User: The target is a gpW family head-tail joining protein from Brevundimonas, possibly a single domain of it, and the binder is a 94-residue minibinder.

Target: MTTPAQCLVEAEAAYHALMTGRAAVTVTDQSGESITYGRARASDLAGYITNLKQQISGRPSPKTIRFRTSKGI

Starting binder: SPEDEEYRLIIEYLENKVDFLADLVENFAEQNSSEEARRIARELLRRIRKYAEESLREIPTLRSQGKSPEEVFEILYKRYADAILAIVDIIQNQ

Computed backbone of the complex, before any changes:
Amino acid sequence: MTTPAQCLVEAEAAYHALMTGRAAVTVTDQSGESITYGRARASDLAGYITNLKQQISGRPSPKTIRFRTSKGI
Amino acid sequence: SPEDEEYRLIIEYLENKVDFLADLVENFAEQNSSEEARRIARELLRRIRKYAEESLREIPTLRSQGKSPEEVFEILYKRYADAILAIVDIIQNQ
């Protein structure tokens, strides 16, 4: 049984591969089915990632503004 | 150069993952006011900062050693996988 966090890690690595030159990536979804994303479907993969983040955090919207301006590490 | 841009994207990836982990921990602390929860949150935030600092320091070292952007990303990706699974397990078992 694969957790939302495990699915998130896979999906985020796939998204990075698309953004850095890979023409297509294959991700195993939460139902166990393989889905292939080309660059035309990058927004679908981003939506899946957002949904996984919401499942983990319990929030309907992530706090993306904090990522850009206020959270130095 | 195209390689410089690829490393820039790797750094953006790292910063995005660190922000997400910190947000998870901060949300846990906001929803649980116990002294134990605050202690756990402080420790987890310290680990996240250490992960971020070490990763940022290591990227130029790995690059100078001839690692490709793909090899560097794979190292960071595996560390993130370990970090998120451990953090989620800890906060969900409180």
């Amino acid at each position: 049984m694969t957790t939302p966090a495990q699915c998130l890690v896979e999906a985020e690595a796939a998204y990075h591969a698309l953004m850095t030159g890979r023409a297509a990536v294959t991700v195993t979804d939460q139902s166990g089915e393989s889905i292939t994303y080309g660059r035309a479907r990058a927004s679908d993969l981003a939506g899946y990632i957002t949904n996984l983040k919401q499942q983990i955090s319990g929030r309907p919207s992530p706090k993306t503004i904090r990522f850009r301006t206020s959270k130095g590490i | 150069s195209p390689e410089d841009e690829e490393y820039r994207l790797i750094i953006e990836y790292l910063e995005n993952k660190v922000d997400f982990l910190a947000d998870l921990v901060e949300n846990f602390a906001e929803q649980n006011s116990s002294e134990e929860a605050r202690r756990i949150a402080r420790e987890l935030l310290r680990r996240i900062r250490k992960y971020a600092e070490e990763s940022l320091r290591e990227i130029p070292t790995l690059r100078s050693q001839g690692k490709s952007p793909e090899e560097v990303f794979e190292i960071l990706y595996k560390r993130y996988a370990d970090a998120i699974l451990a953090i989620v397990d800890i906060i969900q078992n409180q």

Where do they meet?

Advisor: Mainly along the target's helices and a loop that follows them. All structures and binding outcomes here are computed, not measured. The binder's first helix lies against target L8, E12, T20, K53, I56 and S57 and reaches the loop's R59 and R66. Its third helix covers target A5, Q6, V9, E12, A13 and H16.

User: Call the best binder so far the incumbent. What would you expect from F20T/D23F/E30W? Binder F20 rests on target L8 and K53, while binder D23 pairs with target R59, which binder E30 grazes.

Advisor: Expect much weaker binding. No reliable pose emerges. Shrinking a packing ring while removing a salt bridge may undermine the first helix.

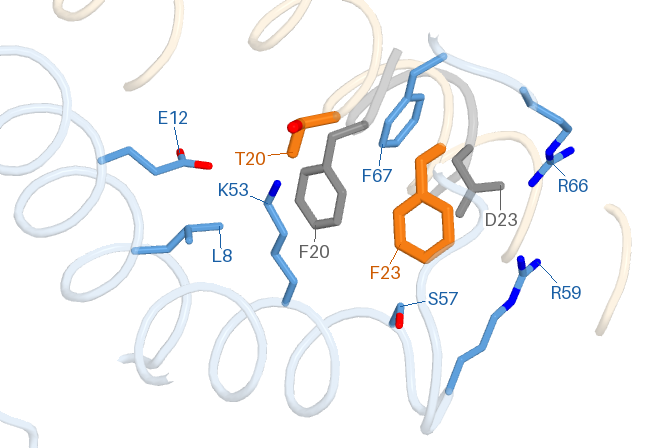
D23F and F20T on the earlier pose near target L8, K53 and R59, with old side chains gray, new ones orange and target residues blue. Throughout, dashed lines are the polar contacts of just the one model drawn; the description keeps to bonds found in a majority of the models.

User: Would E15R/K17H/I84L destabilise the complex? Binder E15 has no lasting contact, K17 forms a salt bridge with target E12, and I84 meets target A5.

Advisor: No, predicted stability stays about level, and the incumbent remains. In a shifted pose, H17 only brushes target E12, and L84 target A5, L8 and V9. New contacts, including binder Y13 against target H16, may offset the losses.

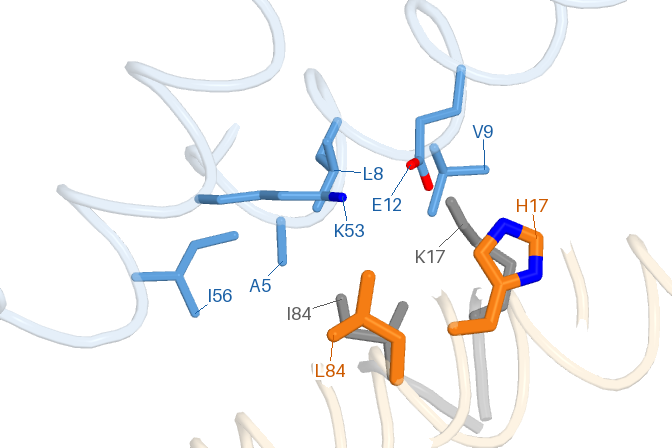
I84L and K17H near target A5, L8, V9 and E12.

User: Could N16R/D23Q/I84Y boost binding? Binder N16 skims target E12, K53 and F67, D23 pairs with target R59, and I84 meets target A5.

Advisor: No, predicted binding falls sharply, with no dependable pose. Tyrosine may crowd the target helix, and the added positive charge may suit this basic region poorly.

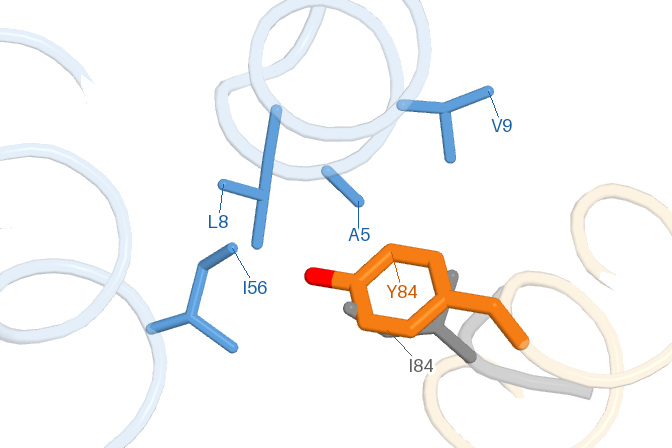
I84Y near target A5, L8, V9 and I56.

User: Does the binder attach better after L9Q/D23E/Y80W? Its L9 touches target T20, D23 pairs with target R59, and Y80 contacts target V9 and hydrogen-bonds to target E12.

Advisor: No, it is predicted to attach less well. The pose moves, Q9 and W80 have no steady partners, and E23 merely grazes target I65. Losing the tyrosine's hydrogen bond plausibly contributes.

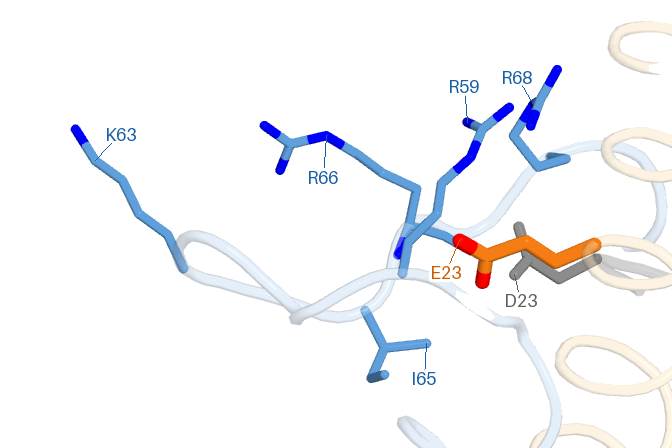
D23E near target R59, I65 and R66.

User: How would you describe the impact of D19S/A52G/Y80F? Binder D19 brushes target F67, A52 in the second helix has no regular contact, and Y80 engages target V9 and E12.

Advisor: Negative, the prediction says. The binder shifts, and S19 hydrogen-bonds to the backbone of target K63 and I65, while G52 skims target F67. However, F80 disengages and binder N27 loses its bond to target R59. The missing hydroxyl may matter, as may glycine's tendency to loosen helices.

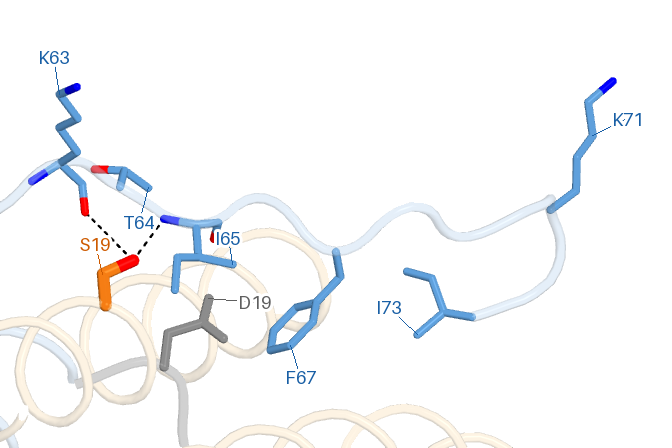
D19S near target K63, T64 and I65.

User: What follows from E6K/S64A/F73Y? Binder E6 lies against target T20, S64 has no steady partner, and F73 covers target A13 and H16.

Advisor: Decline, as modelled. K6 hardly reaches target T20, A64 stays uninvolved, and Y73 keeps only target H16. Binder Y80 and I84 also lose packing, suggesting a less well seated third helix.

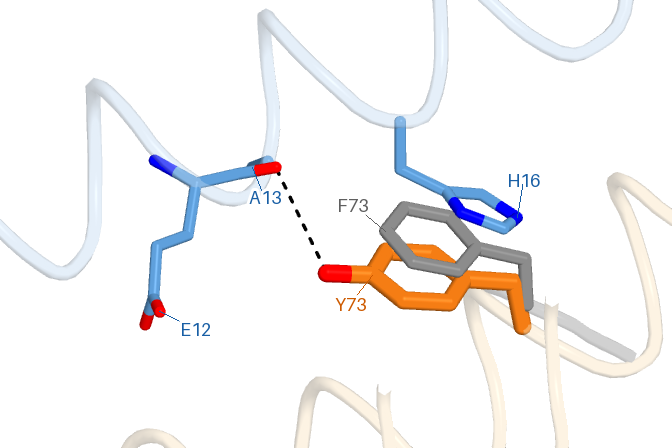
F73Y near target E12, A13 and H16, with the old binder laid onto the new pose.

User: What would you expect from E6T/F20M/A52L? Binder E6 meets target T20, F20 rests on target L8 and K53, and A52 lacks a lasting contact.

Advisor: Expect far weaker binding. This candidate finds no convincing pose. Flexible methionine may replace a flat ring poorly, though the other replacements could also be responsible.

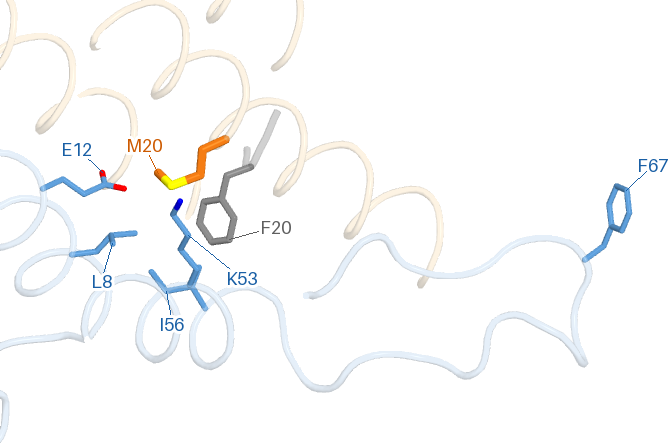
F20M near target L8, K53 and I56.

User: Would N16E/D19I/N27E destabilise the complex? Binder N16 skims target E12, K53 and F67, D19 brushes target F67, and N27 hydrogen-bonds to target R59.

Advisor: Yes, severely, in the prediction. E16 and I19 hold no contacts, E27 only grazes target S57 and R59, and binder I84 leaves target A5. The lost hydrogen bond may contribute, but these changes hardly explain so large a drop.

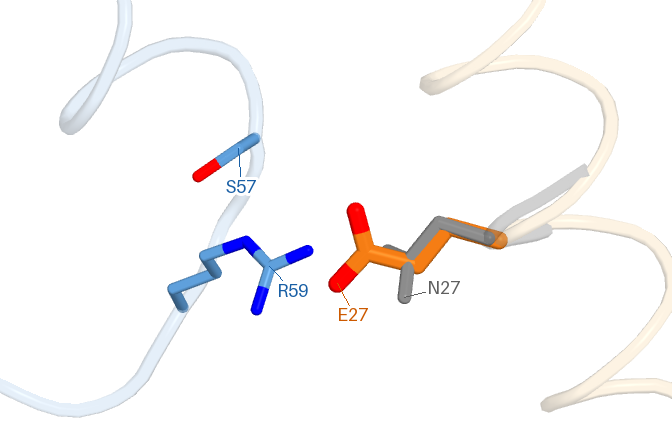
N27E near target S57 and R59.

User: Could L24I/Q31R/Y77F boost binding? Binder L24 sits against target I56 and S57, Q31 has no steady partner, and Y77 covers target V9 and A13.

Advisor: Yes, predicted binding rises, and this candidate becomes the incumbent. I24 keeps the same partners, R31 brushes target G58, and F77 adds target E12. The shifted binder gives up contacts with target T20, but its E70 hydrogen-bonds to target H16 and its V88 meets target A5. Phenylalanine may suit the largely nonpolar patch better, although no replacement is tested alone.

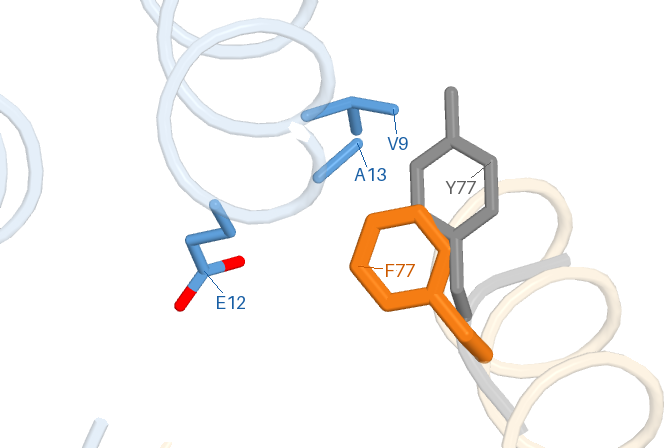
Y77F near target V9, E12 and A13.

User: Does that incumbent attach better after K17F/F73Q/Y80L? Binder K17 and Y80 both bond to target E12, and F73 leans on target H16.

Advisor: No, modelled attachment is far poorer, with no trustworthy pose. A likely reason is that target E12 loses both polar partners to side chains unable to satisfy its charge.

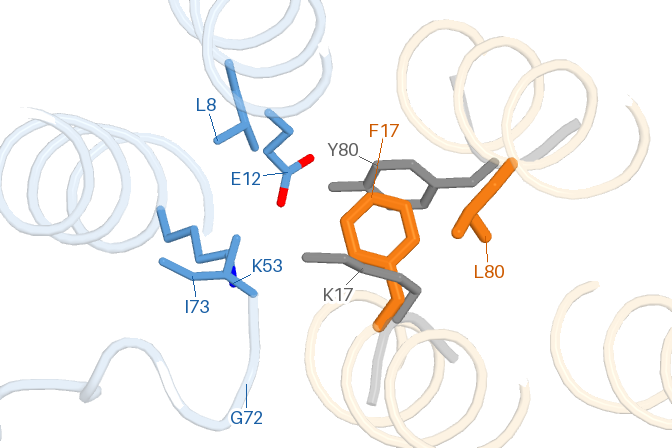
K17F and Y80L on the earlier pose near target L8, E12 and K53.

User: What is the impact of F20Y/Y80N/I84W? Binder F20 contacts target L8, K53 and I56, Y80 bonds to target E12, and I84 skims target L8, V9 and I56.

Advisor: Strongly negative, by prediction, and the placement is uncertain. Asparagine may be too short to reach target E12, and tryptophan too bulky to fit between the helices.

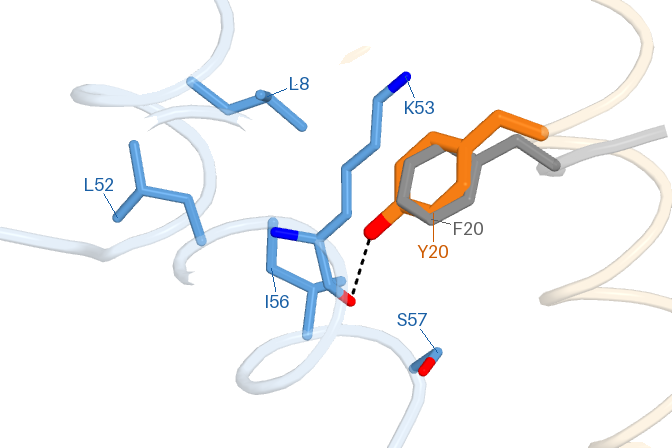
F20Y near target L8, K53 and I56.

User: What follows from I24F/F77Y/V88A? Binder I24 meets target I56 and S57, F77 covers target V9, E12 and A13, and V88 touches target A5.

Advisor: Decline, and a steep predicted one, without a reliable pose. Tyrosine 77 is tolerated in the starting binder, so crowding at 24 or reduced packing at 88 may contribute more.

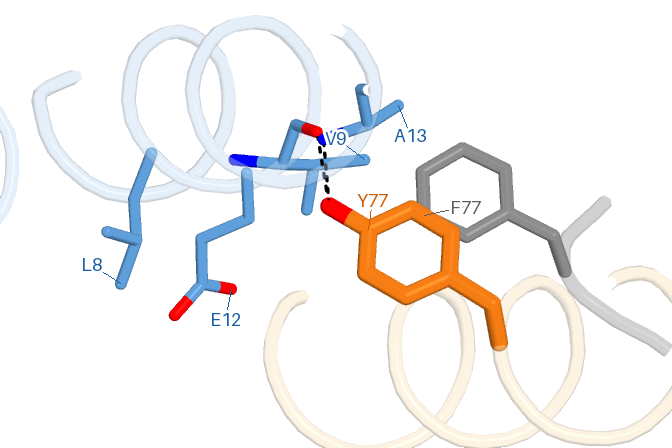
F77Y near target V9, E12 and A13.

User: What would you expect from N16H/D23P/L85N? Binder N16 now has no regular contact, D23 grazes target S57, and L85 rests on target A5 and Q6.

Advisor: Expect much weaker binding. No clear arrangement emerges. Proline probably disrupts the first helix, while asparagine removes hydrophobic packing from the third.

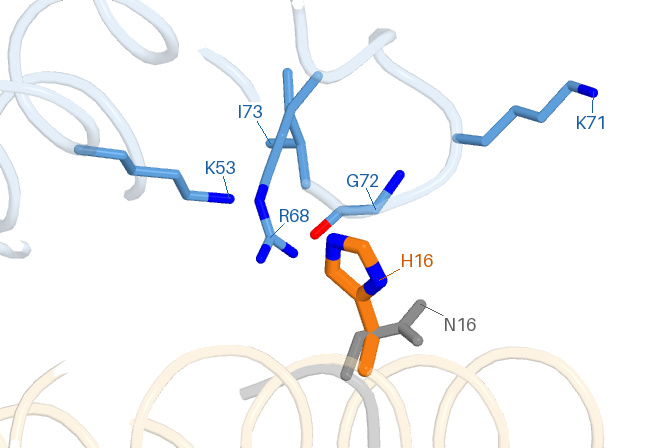
N16H on the earlier pose near target K53, R68 and K71.

User: Would R31K/E70Q/A81E destabilise the complex? Binder R31 brushes target G58, E70 hydrogen-bonds to target H16, and A81 sits against target V9.

Advisor: Yes, computed stability drops greatly. K31 still brushes target G58, Q70 only skims target R22, and the shifted pose pulls binder V88 off target A5. E81 stays against target V9, and pressing a charge onto that nonpolar side chain is plausibly costly.

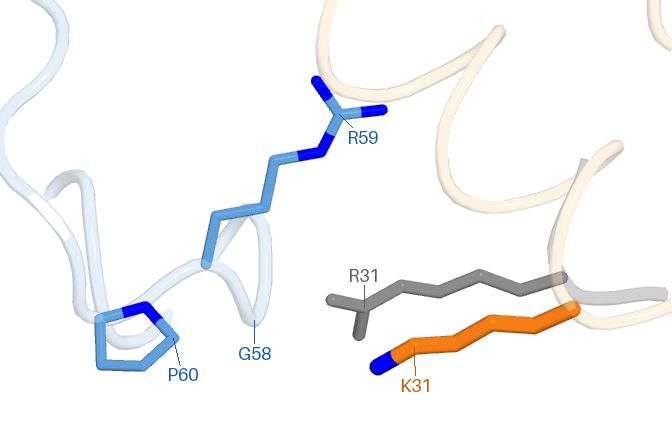
R31K near target G58, R59 and P60.

User: Could Y13W/R31K/E70D boost binding? Binder Y13 has no steady partner, R31 grazes target G58, and E70 bonds to target H16.

Advisor: No, predicted binding stays about level, so the incumbent holds. W13 remains uninvolved, K31 grazes target G58, and D70 lets go of target H16. That bond therefore seems dispensable, which strengthens the suspicion against A81E in the previous candidate.

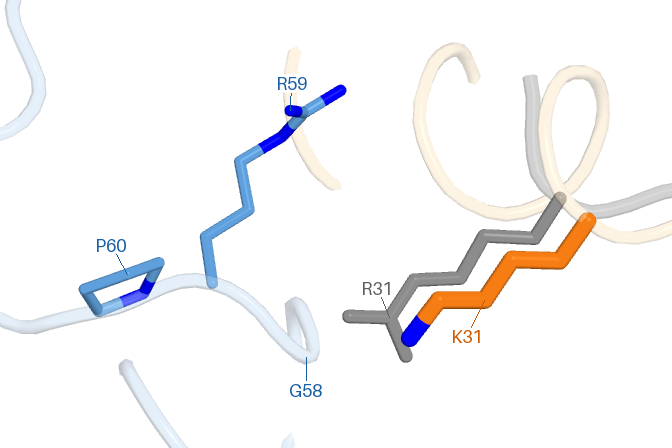
R31K beside target G58, R59 and P60.

User: Does the binder attach better after F20Y/D23E/F73H? Its F20 contacts target L8, K53 and I56, D23 skims target S57, and F73 leans on target H16.

Advisor: Yes, it is predicted to attach better and becomes the incumbent. Y20 stays against target L8 and K53 and hydrogen-bonds to the latter's backbone. The longer E23 bonds to target S57, and H73 to target H16. Adding hydrogen bonds while keeping ring packing probably helps, though the credit is shared. The earlier failure containing F20Y thus points toward Y80N or I84W.

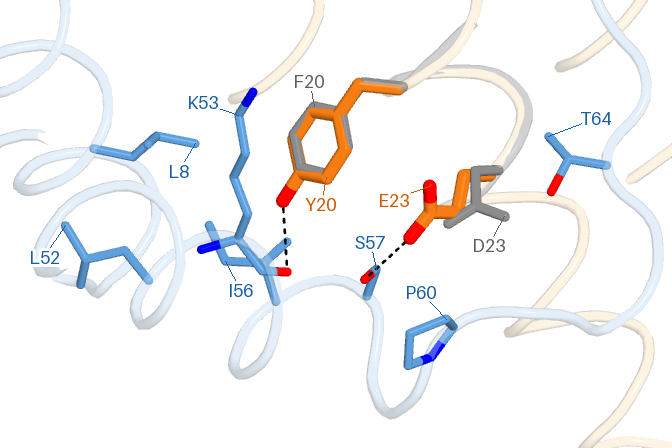
F20Y and D23E near target L8, K53 and S57, with the old binder laid onto the new pose.

User: How would you describe the impact of E15D/E53S/L56M? Binder E15 just reaches target R68, while binder E53 and L56, in the second helix, have no lasting target contact.

Advisor: Negligible, as predicted, and the incumbent stays. The pose moves, but none of the new side chains engages the target, probably because they lie outside the main interface.

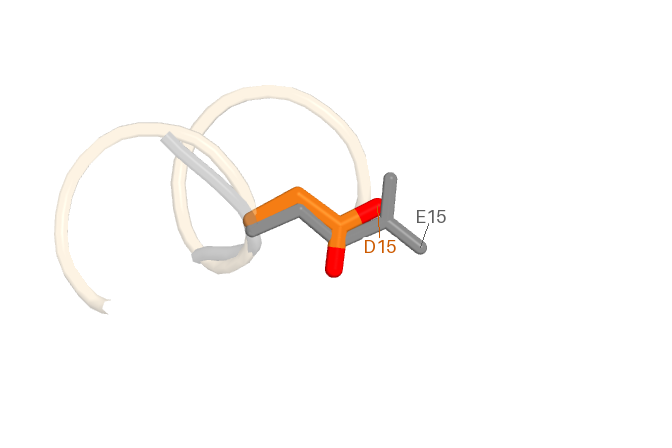
E15D with the old binder laid onto the new pose and no target residue close enough to draw.

User: Which design is best overall?

Advisor: The one carrying L24I/Q31R/Y77F and F20Y/D23E/F73H, which is predicted to bind far better than the start, with a confidently modelled interface.

Final binder: SPEDEEYRLIIEYLENKVDYLAEIVENFAERNSSEEARRIARELLRRIRKYAEESLREIPTLRSQGKSPEEVHEILFKRYADAILAIVDIIQNQ

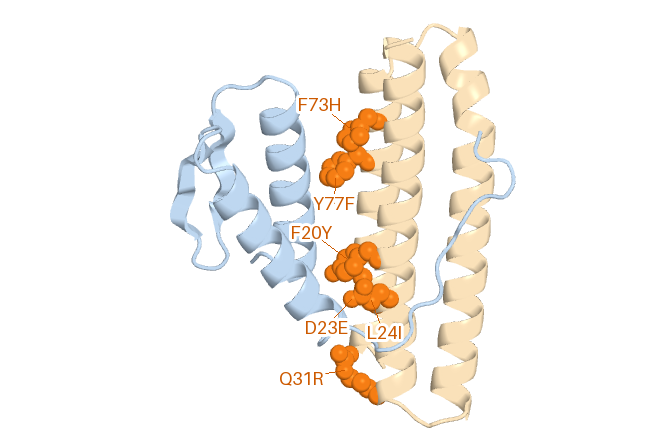
The final complex, target pale blue and binder pale orange, with side chains that differ from the start as orange spheres.

User: What does this target want from a binder?

Advisor: The predictions favor two helices combining close packing with well-placed polar groups. On the binder's first helix, that means a hydrogen-bonding aromatic at 20 against target L8 and K53, and a branched aliphatic at 24 against target I56. Binder E23, N27 and R31 supply hydrogen bonds to target S57, the latter two through its backbone. Binder K17 pairs with target E12, and binder D19 with target R66 and R68.

On the third helix, they favor histidine at 73 for target H16, phenylalanine at 77 over target V9 and A13, and tyrosine at 80 for target E12. Small alanine suits 81 beside target V9, and aliphatic side chains at 85 and 88 cover target A5.

Every candidate replacing binder Y80 fares worse. The predictions also disfavor candidates with no ring at 20, proline at 23, aromatics at 24 or 84, a charge at 81 or a polar residue at 85. Because replacements always come in groups, each of these preferences remains an inference.